# Designing a minibinder against a putative iron-only hydrogenase system regulator

The target is a putative iron-only hydrogenase system regulator from Desulfovibrionales.

Target sequence: MKPDTTVRRLGVVGIIVADRQNMARKVNEILSDFGSIIVARTGVPHRERQVAVISVIIDATTNELGALTGRLGMLPQVRVKSLML

Starting binder: GVKRKGYVKDVLVRVGGKIKPRLAVVVITEDENGRITTDTHIFTEPVKKAVAEEQARKLAGSSQKTIDEWMTEMDESDDSEEEAVKKFIDKYLN

Structure prediction before any mutation:
Amino acid sequence: MKPDTTVRRLGVVGIIVADRQNMARKVNEILSDFGSIIVARTGVPHRERQVAVISVIIDATTNELGALTGRLGMLPQVRVKSLML
Amino acid sequence: GVKRKGYVKDVLVRVGGKIKPRLAVVVITEDENGRITTDTHIFTEPVKKAVAEEQARKLAGSSQKTIDEWMTEMDESDDSEEEAVKKFIDKYLN
């Protein structure tokens, strides 16, 4: 019998978007696709480094988190880190 | 349906190695299932409170698509944050 992989946990995802408006748009499209697992988002610009920093609180399974971070991680000029609590 | 409330709050941010007071716009959305989502944008540059309050009020009446775009909208490379907010209001929020 397989373990139940539908357990939902709280987690955080940190996103740094270095490439201006095009990568921010693609990040927005990905986050929109995962809107059902997002509890909160905070956006903070860092104008000197020319990046946007986005903090996301999620309520998700490990599979859902992996799918989100995997899609974000494929984007050029986007850095992503996550943890599940 | 969907309910939204927007407001402005004071936050502390680190700018140039120093802690400064700044403004943030917060939008709280309750969907038709009662689920609450909070979206926050923190201004790291000074923005007039009236401009931030107008953005918050108009976002409360906007679509989820507009909220999602607002969260990831980057300002123009030469614009201040206040100028970027005014352009966003004009373009997407009237």

All structures and outcomes here are computed predictions about the binding interface, not measurements.

## Trial 1: tryptophan 70 to phenylalanine

What does a smaller aromatic ring do in the binder's second helix?

Prediction: Affinity is lower, and the starting design remains the template. Trp70 has no steady contact with the target, yet the Phe70 variant cannot be placed with confidence. The contacts do not explain why.

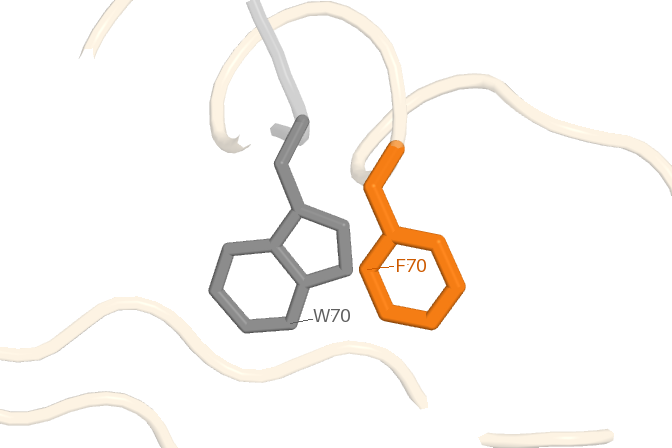
Tryptophan 70 to phenylalanine, with no target residue close enough to draw; close-ups show old side chains in gray, new ones in orange and target residues in blue. These views use one predicted model apiece and draw its polar contacts as dashes; a bond that most other predictions lack is treated as absent in the text.

## Trial 2: methionine 74 to threonine

How does threonine fare one helical turn further along?

Prediction: It lowers affinity, so Met74 stays. The methionine only grazes the target's Arg20, Val51 and Ala52, and the variant has no reliable pose. Threonine branches close to the backbone and may suit the helix less well.

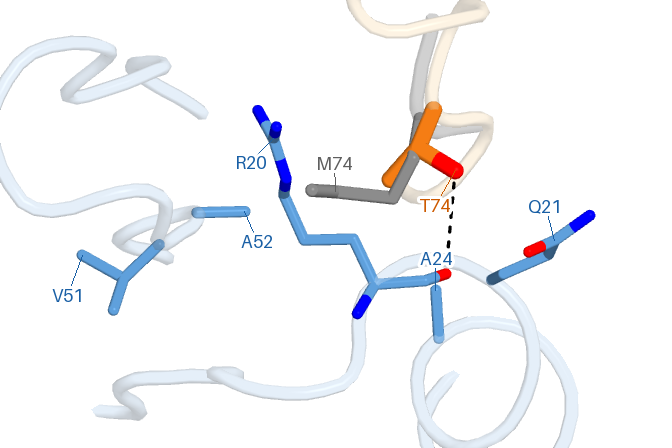
Methionine 74 to threonine, near target Arg20, Val51 and Ala52.

## Trial 3: histidine 41 to tyrosine

What happens with a larger ring on the binder's third strand?

Prediction: Affinity is much higher, and this variant becomes the template. His41 rests against the target's Pro45, while Tyr41 covers both Pro45 and Gly43. Elsewhere, binder Glu69 and Glu73 gain salt bridges to target Arg25, and binder Asp75 meets Ala52. The benefit may come from the second helix settling in as well as from the ring itself.

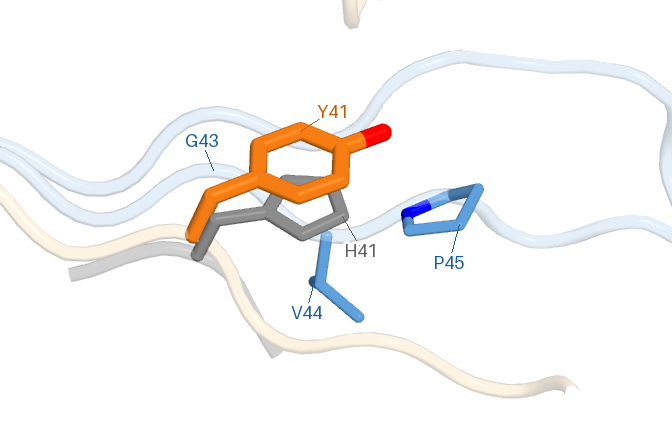
Histidine 41 to tyrosine, beside target Gly43, Val44 and Pro45.

## Trial 4: aspartate 75 to asparagine

Does the charge at this position in the second helix matter?

Prediction: The neutral amide gives lower affinity and is dropped. Asn75 keeps the aspartate's backbone hydrogen bond to target Arg20 and its contact with Ala52, but loses a hydrogen bond to Asn28. That loss may contribute, though one substitution cannot show that the bond or the charge is needed.

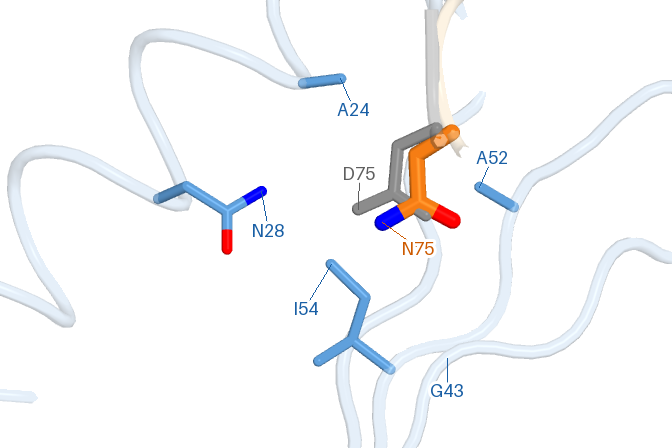
Aspartate 75 to asparagine, near target Asn28, Ala52 and Ile54.

## Trial 5: aspartate 68 to serine

Can a hydroxyl stand in for a carboxylate earlier in that helix?

Prediction: Affinity is far lower, and the template keeps Asp68. The aspartate forms a hydrogen bond with target Ser32 and a salt bridge with Arg41. The serine variant has no dependable pose, plausibly because a short, neutral side chain cannot pair with the arginine's charge.

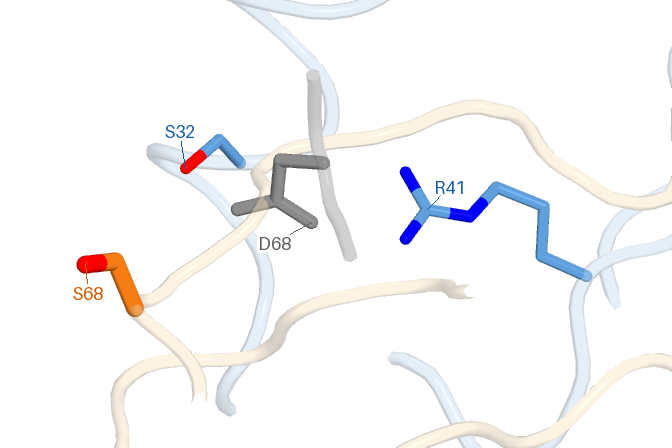
Aspartate 68 to serine, overlaid on the template's pose near target Ser32 and Arg41.

## Trial 6: glutamate 81 to aspartate

What if an acid in the binder's third helix is one carbon shorter?

Prediction: Affinity drops sharply, so Glu81 is retained. The glutamate lies along target Arg47 and forms a salt bridge with it, whereas the variant's placement is uncertain. Since the charge is unchanged, reach or helix preference may be what counts.

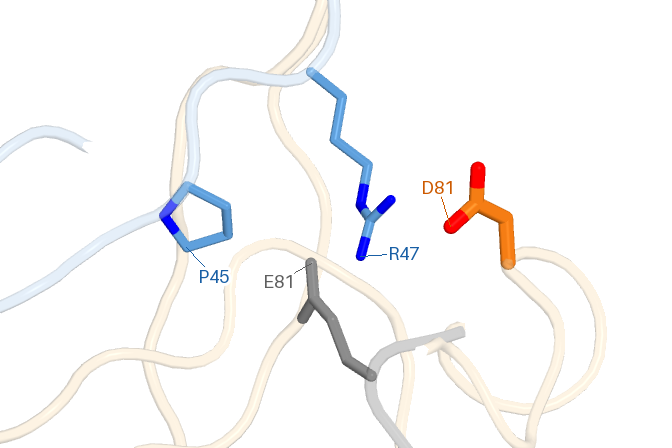
Glutamate 81 to aspartate, overlaid on the template's pose near target Pro45 and Arg47.

## Trial 7: aspartate 75 to serine

How does a small polar residue do at position 75?

Prediction: Affinity is about the same, and the template stands. Ser75 keeps the backbone bond to target Arg20 but gives up Asn28 and Ala52. Binder Glu76 gains a backbone bond to Arg20, while Gly16 loses one to target Glu48. Neither the aspartate's charge nor its Asn28 bond seems essential, which leaves the asparagine result without a simple explanation.

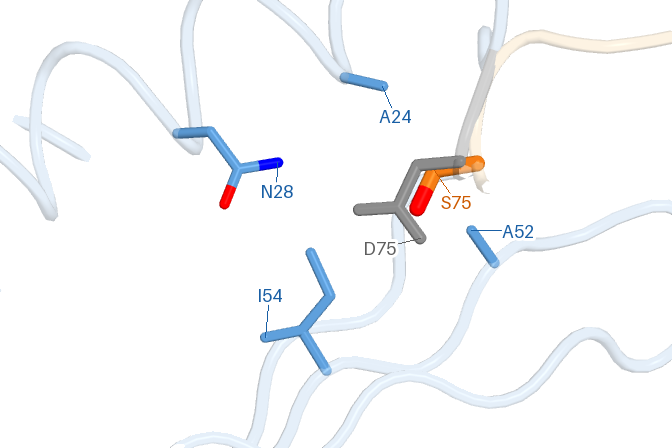
Aspartate 75 to serine, near target Asn28, Ala52 and Ile54.

## Trial 8: glycine 16 to glutamine

What does adding a side chain to this binder loop do?

Prediction: The result is much lower affinity, and Gly16 stays. Its backbone hydrogen bond to target Glu48 disappears, Gln16 finds no lasting partner, and binder Glu81 stops packing against Arg47. The previous trial lost the same Glu48 bond harmlessly, so the loop may depend more on a backbone shape that glycine allows.

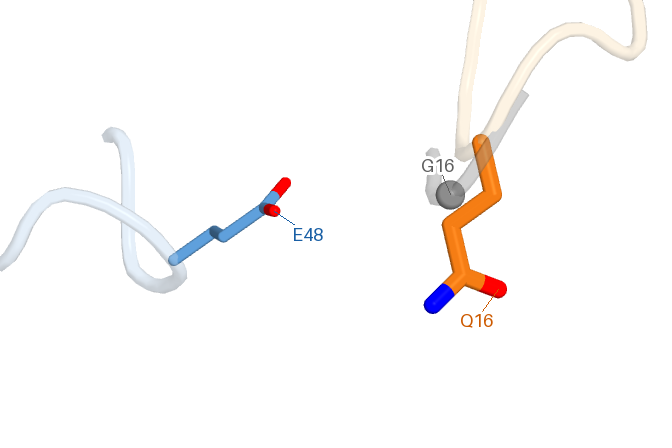
Glycine 16 to glutamine, beside target Glu48.

## Trial 9: glutamate 76 to tryptophan

How does a large aromatic fare near the end of the second helix?

Prediction: Affinity falls a long way, and the mutation is discarded. Glu76 forms a salt bridge with target Arg25, and no trustworthy pose emerges with Trp76. The lost charge, the added bulk or both could be responsible.

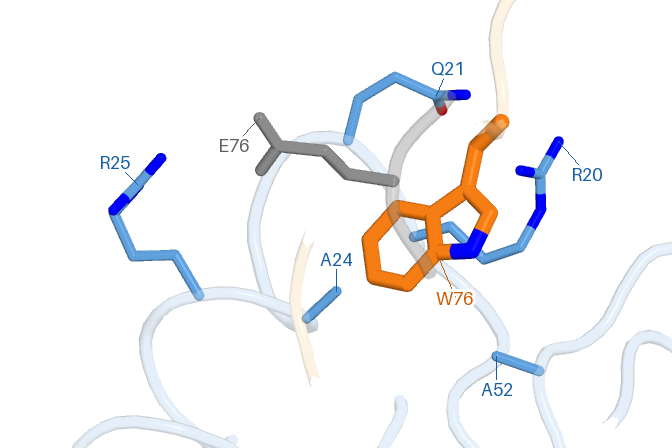
Glutamate 76 to tryptophan, overlaid on the template's pose near target Arg20, Gln21 and Arg25.

## Trial 10: glutamate 69 to threonine

What happens when another acid on this helix turns neutral?

Prediction: Affinity is lower, so the template keeps Glu69. Its salt bridge to target Arg25 gives way to a faint touch on Asn28, and binder Asp75 loses its Asn28 bond. New contacts from binder Met71 to target Thr42 and from Thr72 to Ala24 apparently fail to make up for the charge pair.

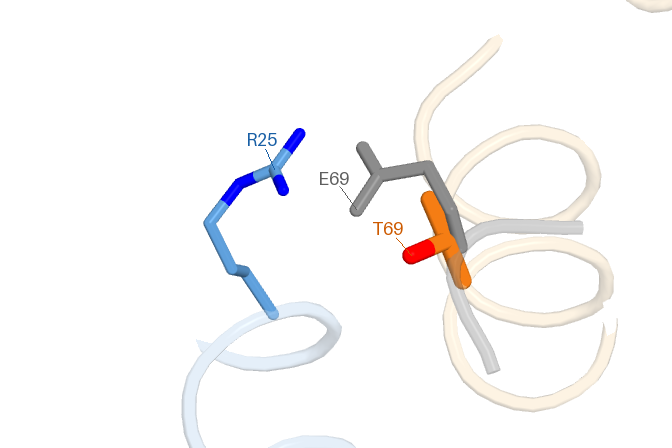
Glutamate 69 to threonine, beside target Arg25.

## Trial 11: isoleucine 42 to threonine

Can a smaller, polar branched residue serve on the third strand?

Prediction: Affinity is much lower, and Ile42 remains. Both residues pair backbone to backbone with target Gly43 and touch Val44, but only isoleucine also packs against the target's Thr42. Binder Glu76 loses its Arg25 salt bridge too. The strand seems to need nonpolar packing on top of its hydrogen bonds.

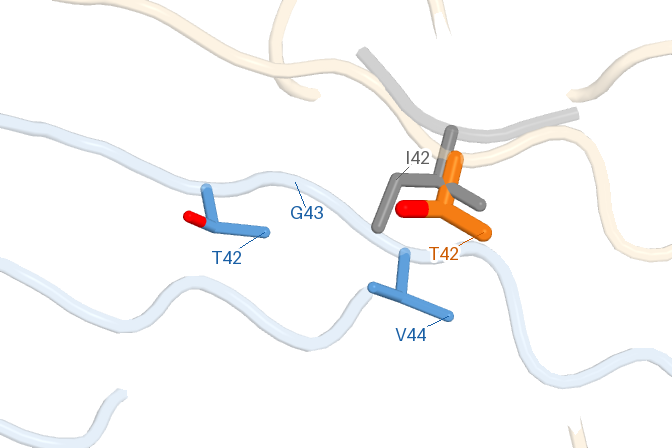
Isoleucine 42 to threonine, against target Thr42, Gly43 and Val44.

## Trial 12: arginine 35 to asparagine, threonine 44 to tyrosine, methionine 71 to aspartate and serine 80 to glutamine

What do these four mutations do together?

Prediction: They give far lower affinity, and none is kept. In the template, Arg35 on the third strand bonds to the backbone of target Gly35, Ser36 and Ile38, and Met71 in the second helix leans on Arg41. In the binder's loops, Thr44 sits against Pro45 and Ser80 brushes Arg47. The variant cannot be positioned reliably, and no single mutation can be blamed.

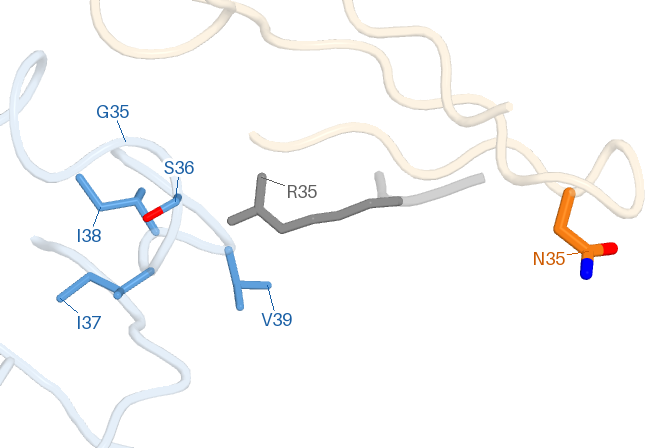
Arginine 35 to asparagine, overlaid on the template's pose near target Gly35, Ser36 and Ile38.

## Trial 13: aspartate 75 to leucine

What does a hydrophobic side chain do at position 75?

Prediction: Affinity is higher, making this the new template. Leu75 keeps the backbone bond to target Arg20 and packs against Gly43, Val44, Pro45, Ala52 and Ile54, a largely nonpolar pocket that probably suits leucine better than a carboxylate. Binder Thr72 takes over the hydrogen bond to Asn28, Met71 meets Asn28, and Glu76 meets Gln21. These gains appear to outweigh the loss of the Gly16 bond to target Glu48 and of packing by Tyr41 on Gly43 and Glu45 on Arg47.

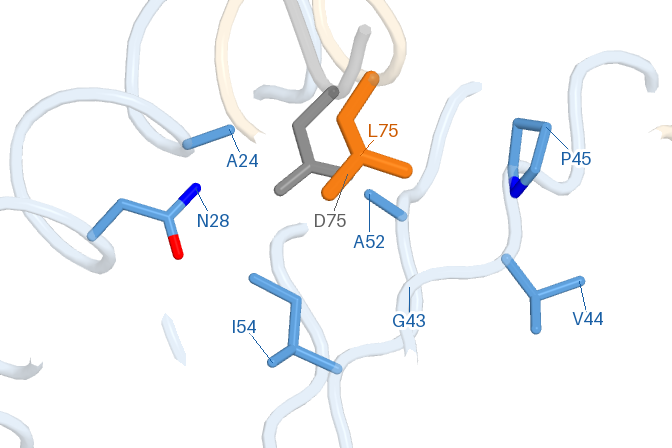
Aspartate 75 to leucine, among target Gly43, Val44, Pro45, Ala52 and Ile54.

## Trial 14: lysine 20 to arginine

Does swapping positive residues on the binder's second strand register?

Prediction: Affinity is essentially unchanged, and Lys20 stays. Neither side chain holds a contact with the target. Binder Glu76 stops packing against target Arg25, at no evident cost.

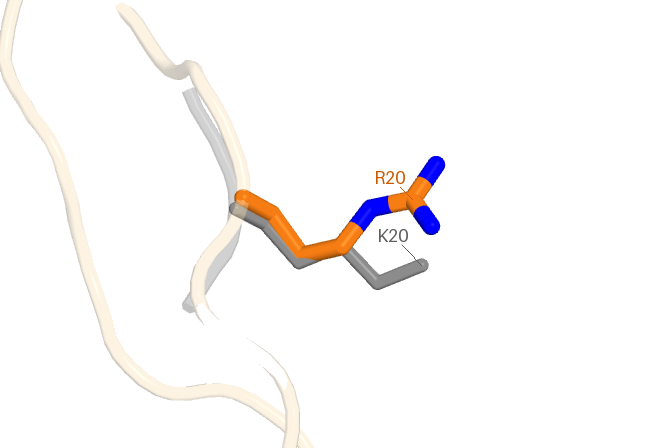
Lysine 20 to arginine, with no target residue close enough to draw.

## Trial 15: leucine 75 to glycine

What if position 75 has no side chain?

Prediction: Affinity is far lower, so Leu75 is retained. Gly75 merely skims target Arg20 and Ala52, binder Met71 and Thr72 both lose Asn28, and Thr72 loses Arg25. Fresh packing by binder Asp39, Tyr41 and Asp68 does not compensate. An empty pocket and a floppier helix are both likely costs.

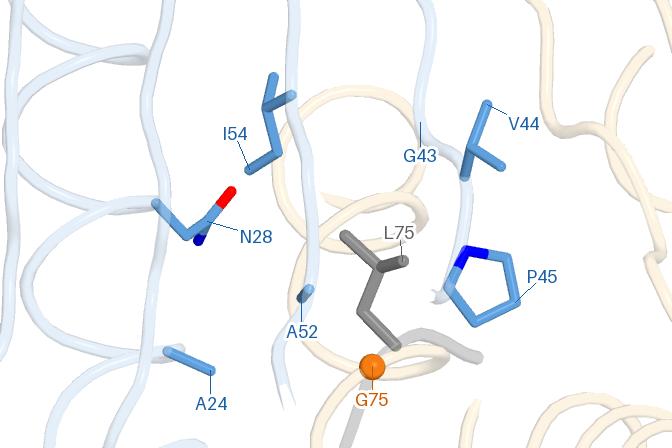
Leucine 75 to glycine, among target Gly43, Val44, Pro45, Ala52 and Ile54.

## Trial 16: alanine 50 to serine

What does an added hydroxyl do in the binder's first helix?

Prediction: Affinity holds about level, and the template is unaltered. Neither Ala50 nor Ser50 engages the target, which fits the neutral result.

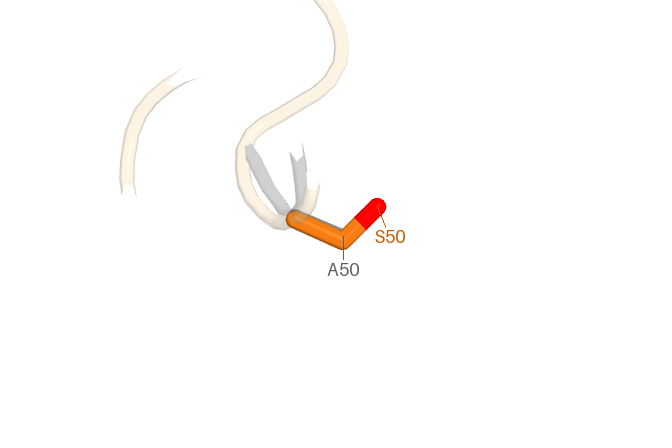
Alanine 50 to serine, with no target residue close enough to draw.

## Trial 17: lysine 5 to threonine

Does removing a charge from the binder's first strand matter?

Prediction: There is no real change in affinity, and the mutation is not adopted. Position 5 makes no stable target contact with either side chain.

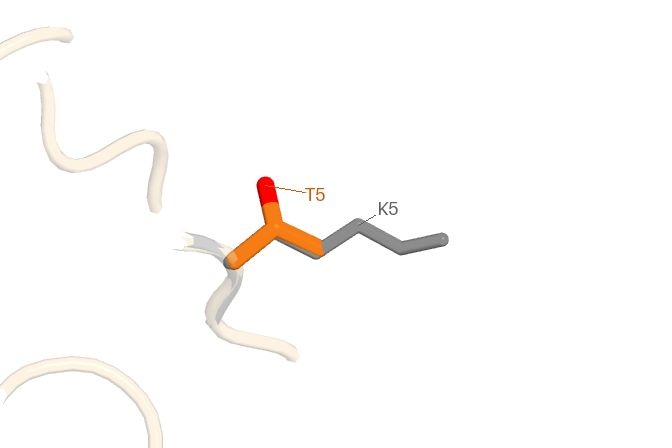
Lysine 5 to threonine, with no target residue close enough to draw.

## Trial 18: lysine 5 to threonine, tyrosine 41 to histidine, glutamine 55 to valine and tryptophan 70 to phenylalanine

How do three revisited positions combine with a mutation in the first helix?

Prediction: Affinity is higher, and all four mutations enter the template. Positions 5, 55 and 70 have no steady target contact before or after, and His41 rests on target Pro45 as Tyr41 did. Binder Thr44 gains a hydrogen bond to Pro45's backbone, while Asp68 loses its Ser32 bond and Met71 leaves Asn28.

These shifts do not clearly explain the gain, and no one mutation can take credit. Context evidently matters, since Phe70 alone lowered predicted affinity in the starting design, where tyrosine also beat histidine at position 41.

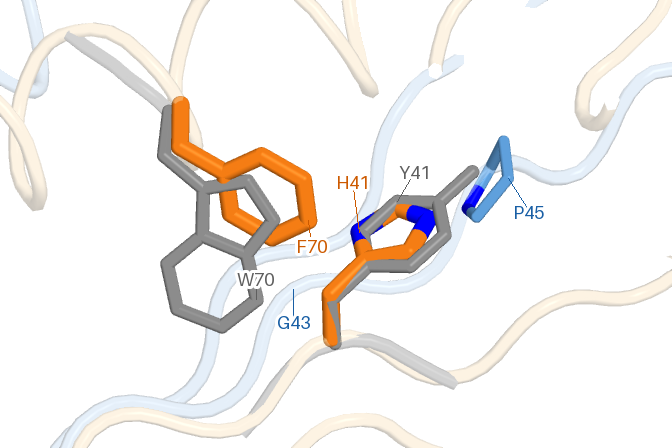
Tyrosine 41 to histidine and tryptophan 70 to phenylalanine, with target Gly43 and Pro45.

## Trial 19: methionine 71 to threonine

What does a short polar residue do at this spot in the second helix?

Prediction: Affinity is lower, and Met71 stays. Threonine trades packing against target Arg41 for a hydrogen bond to Asn28. Binder His41 and Glu76 gain bonds to the backbone of target Gly43 and Ala24, but Thr37 loses contact with Val39 and Glu76 stops packing on Arg25. The extra hydrogen bonds seem to be worth less than the packing lost.

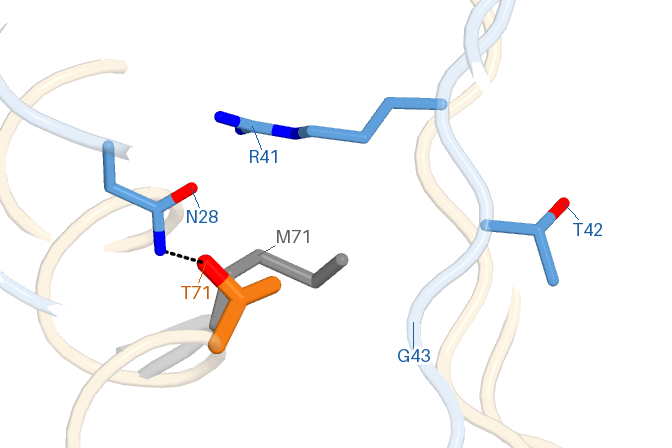
Methionine 71 to threonine, near target Asn28, Arg41, Thr42 and Gly43.

## What this target wants from a binder

The best design comes from trial 18, with a confidently modelled interface and much higher predicted affinity than the start. It carries Thr5, Val55, Phe70 and Leu75, with position 41 back to histidine.

Final binder: GVKRTGYVKDVLVRVGGKIKPRLAVVVITEDENGRITTDTHIFTEPVKKAVAEEVARKLAGSSQKTIDEFMTEMLESDDSEEEAVKKFIDKYLN

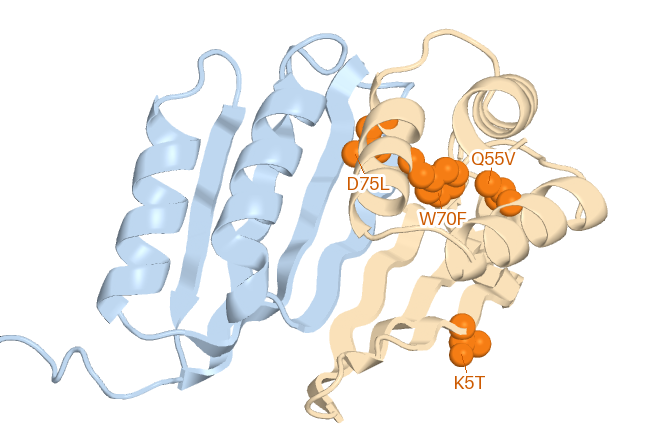
The final complex, with the target in pale blue, the binder in pale orange and side chains that differ from the start as orange spheres.

The predictions favor a binder strand that pairs with the target's own, with the backbones of binder Thr38, Thr40 and Ile42 bonding to target Val39, Arg41 and Gly43. Along it, they favor nonpolar isoleucine at 42 and a ring at 41 against target Pro45, with the better ring depending on context.

On the binder's second helix, they favor leucine at 75 to fill the pocket around target Ala52 and Ile54, and methionine at 71 to lie against Arg41. Acids suit the target's arginines: binder Asp39 and Asp68 pair with Arg41, Glu69 and Glu73 with Arg25, Glu45 with Arg47, and Asp78 with Arg20, though of these only Asp68 and Glu69 are tested.

The predictions argue against neutralizing those two acids, shortening Glu81, putting tryptophan at 76, or replacing Gly16 with glutamine. They also disfavor threonine at 42, 71 or 74, and glycine or asparagine at 75. Single mutations at binder positions 5, 20 and 50, which lack steady target contacts, make little predicted difference.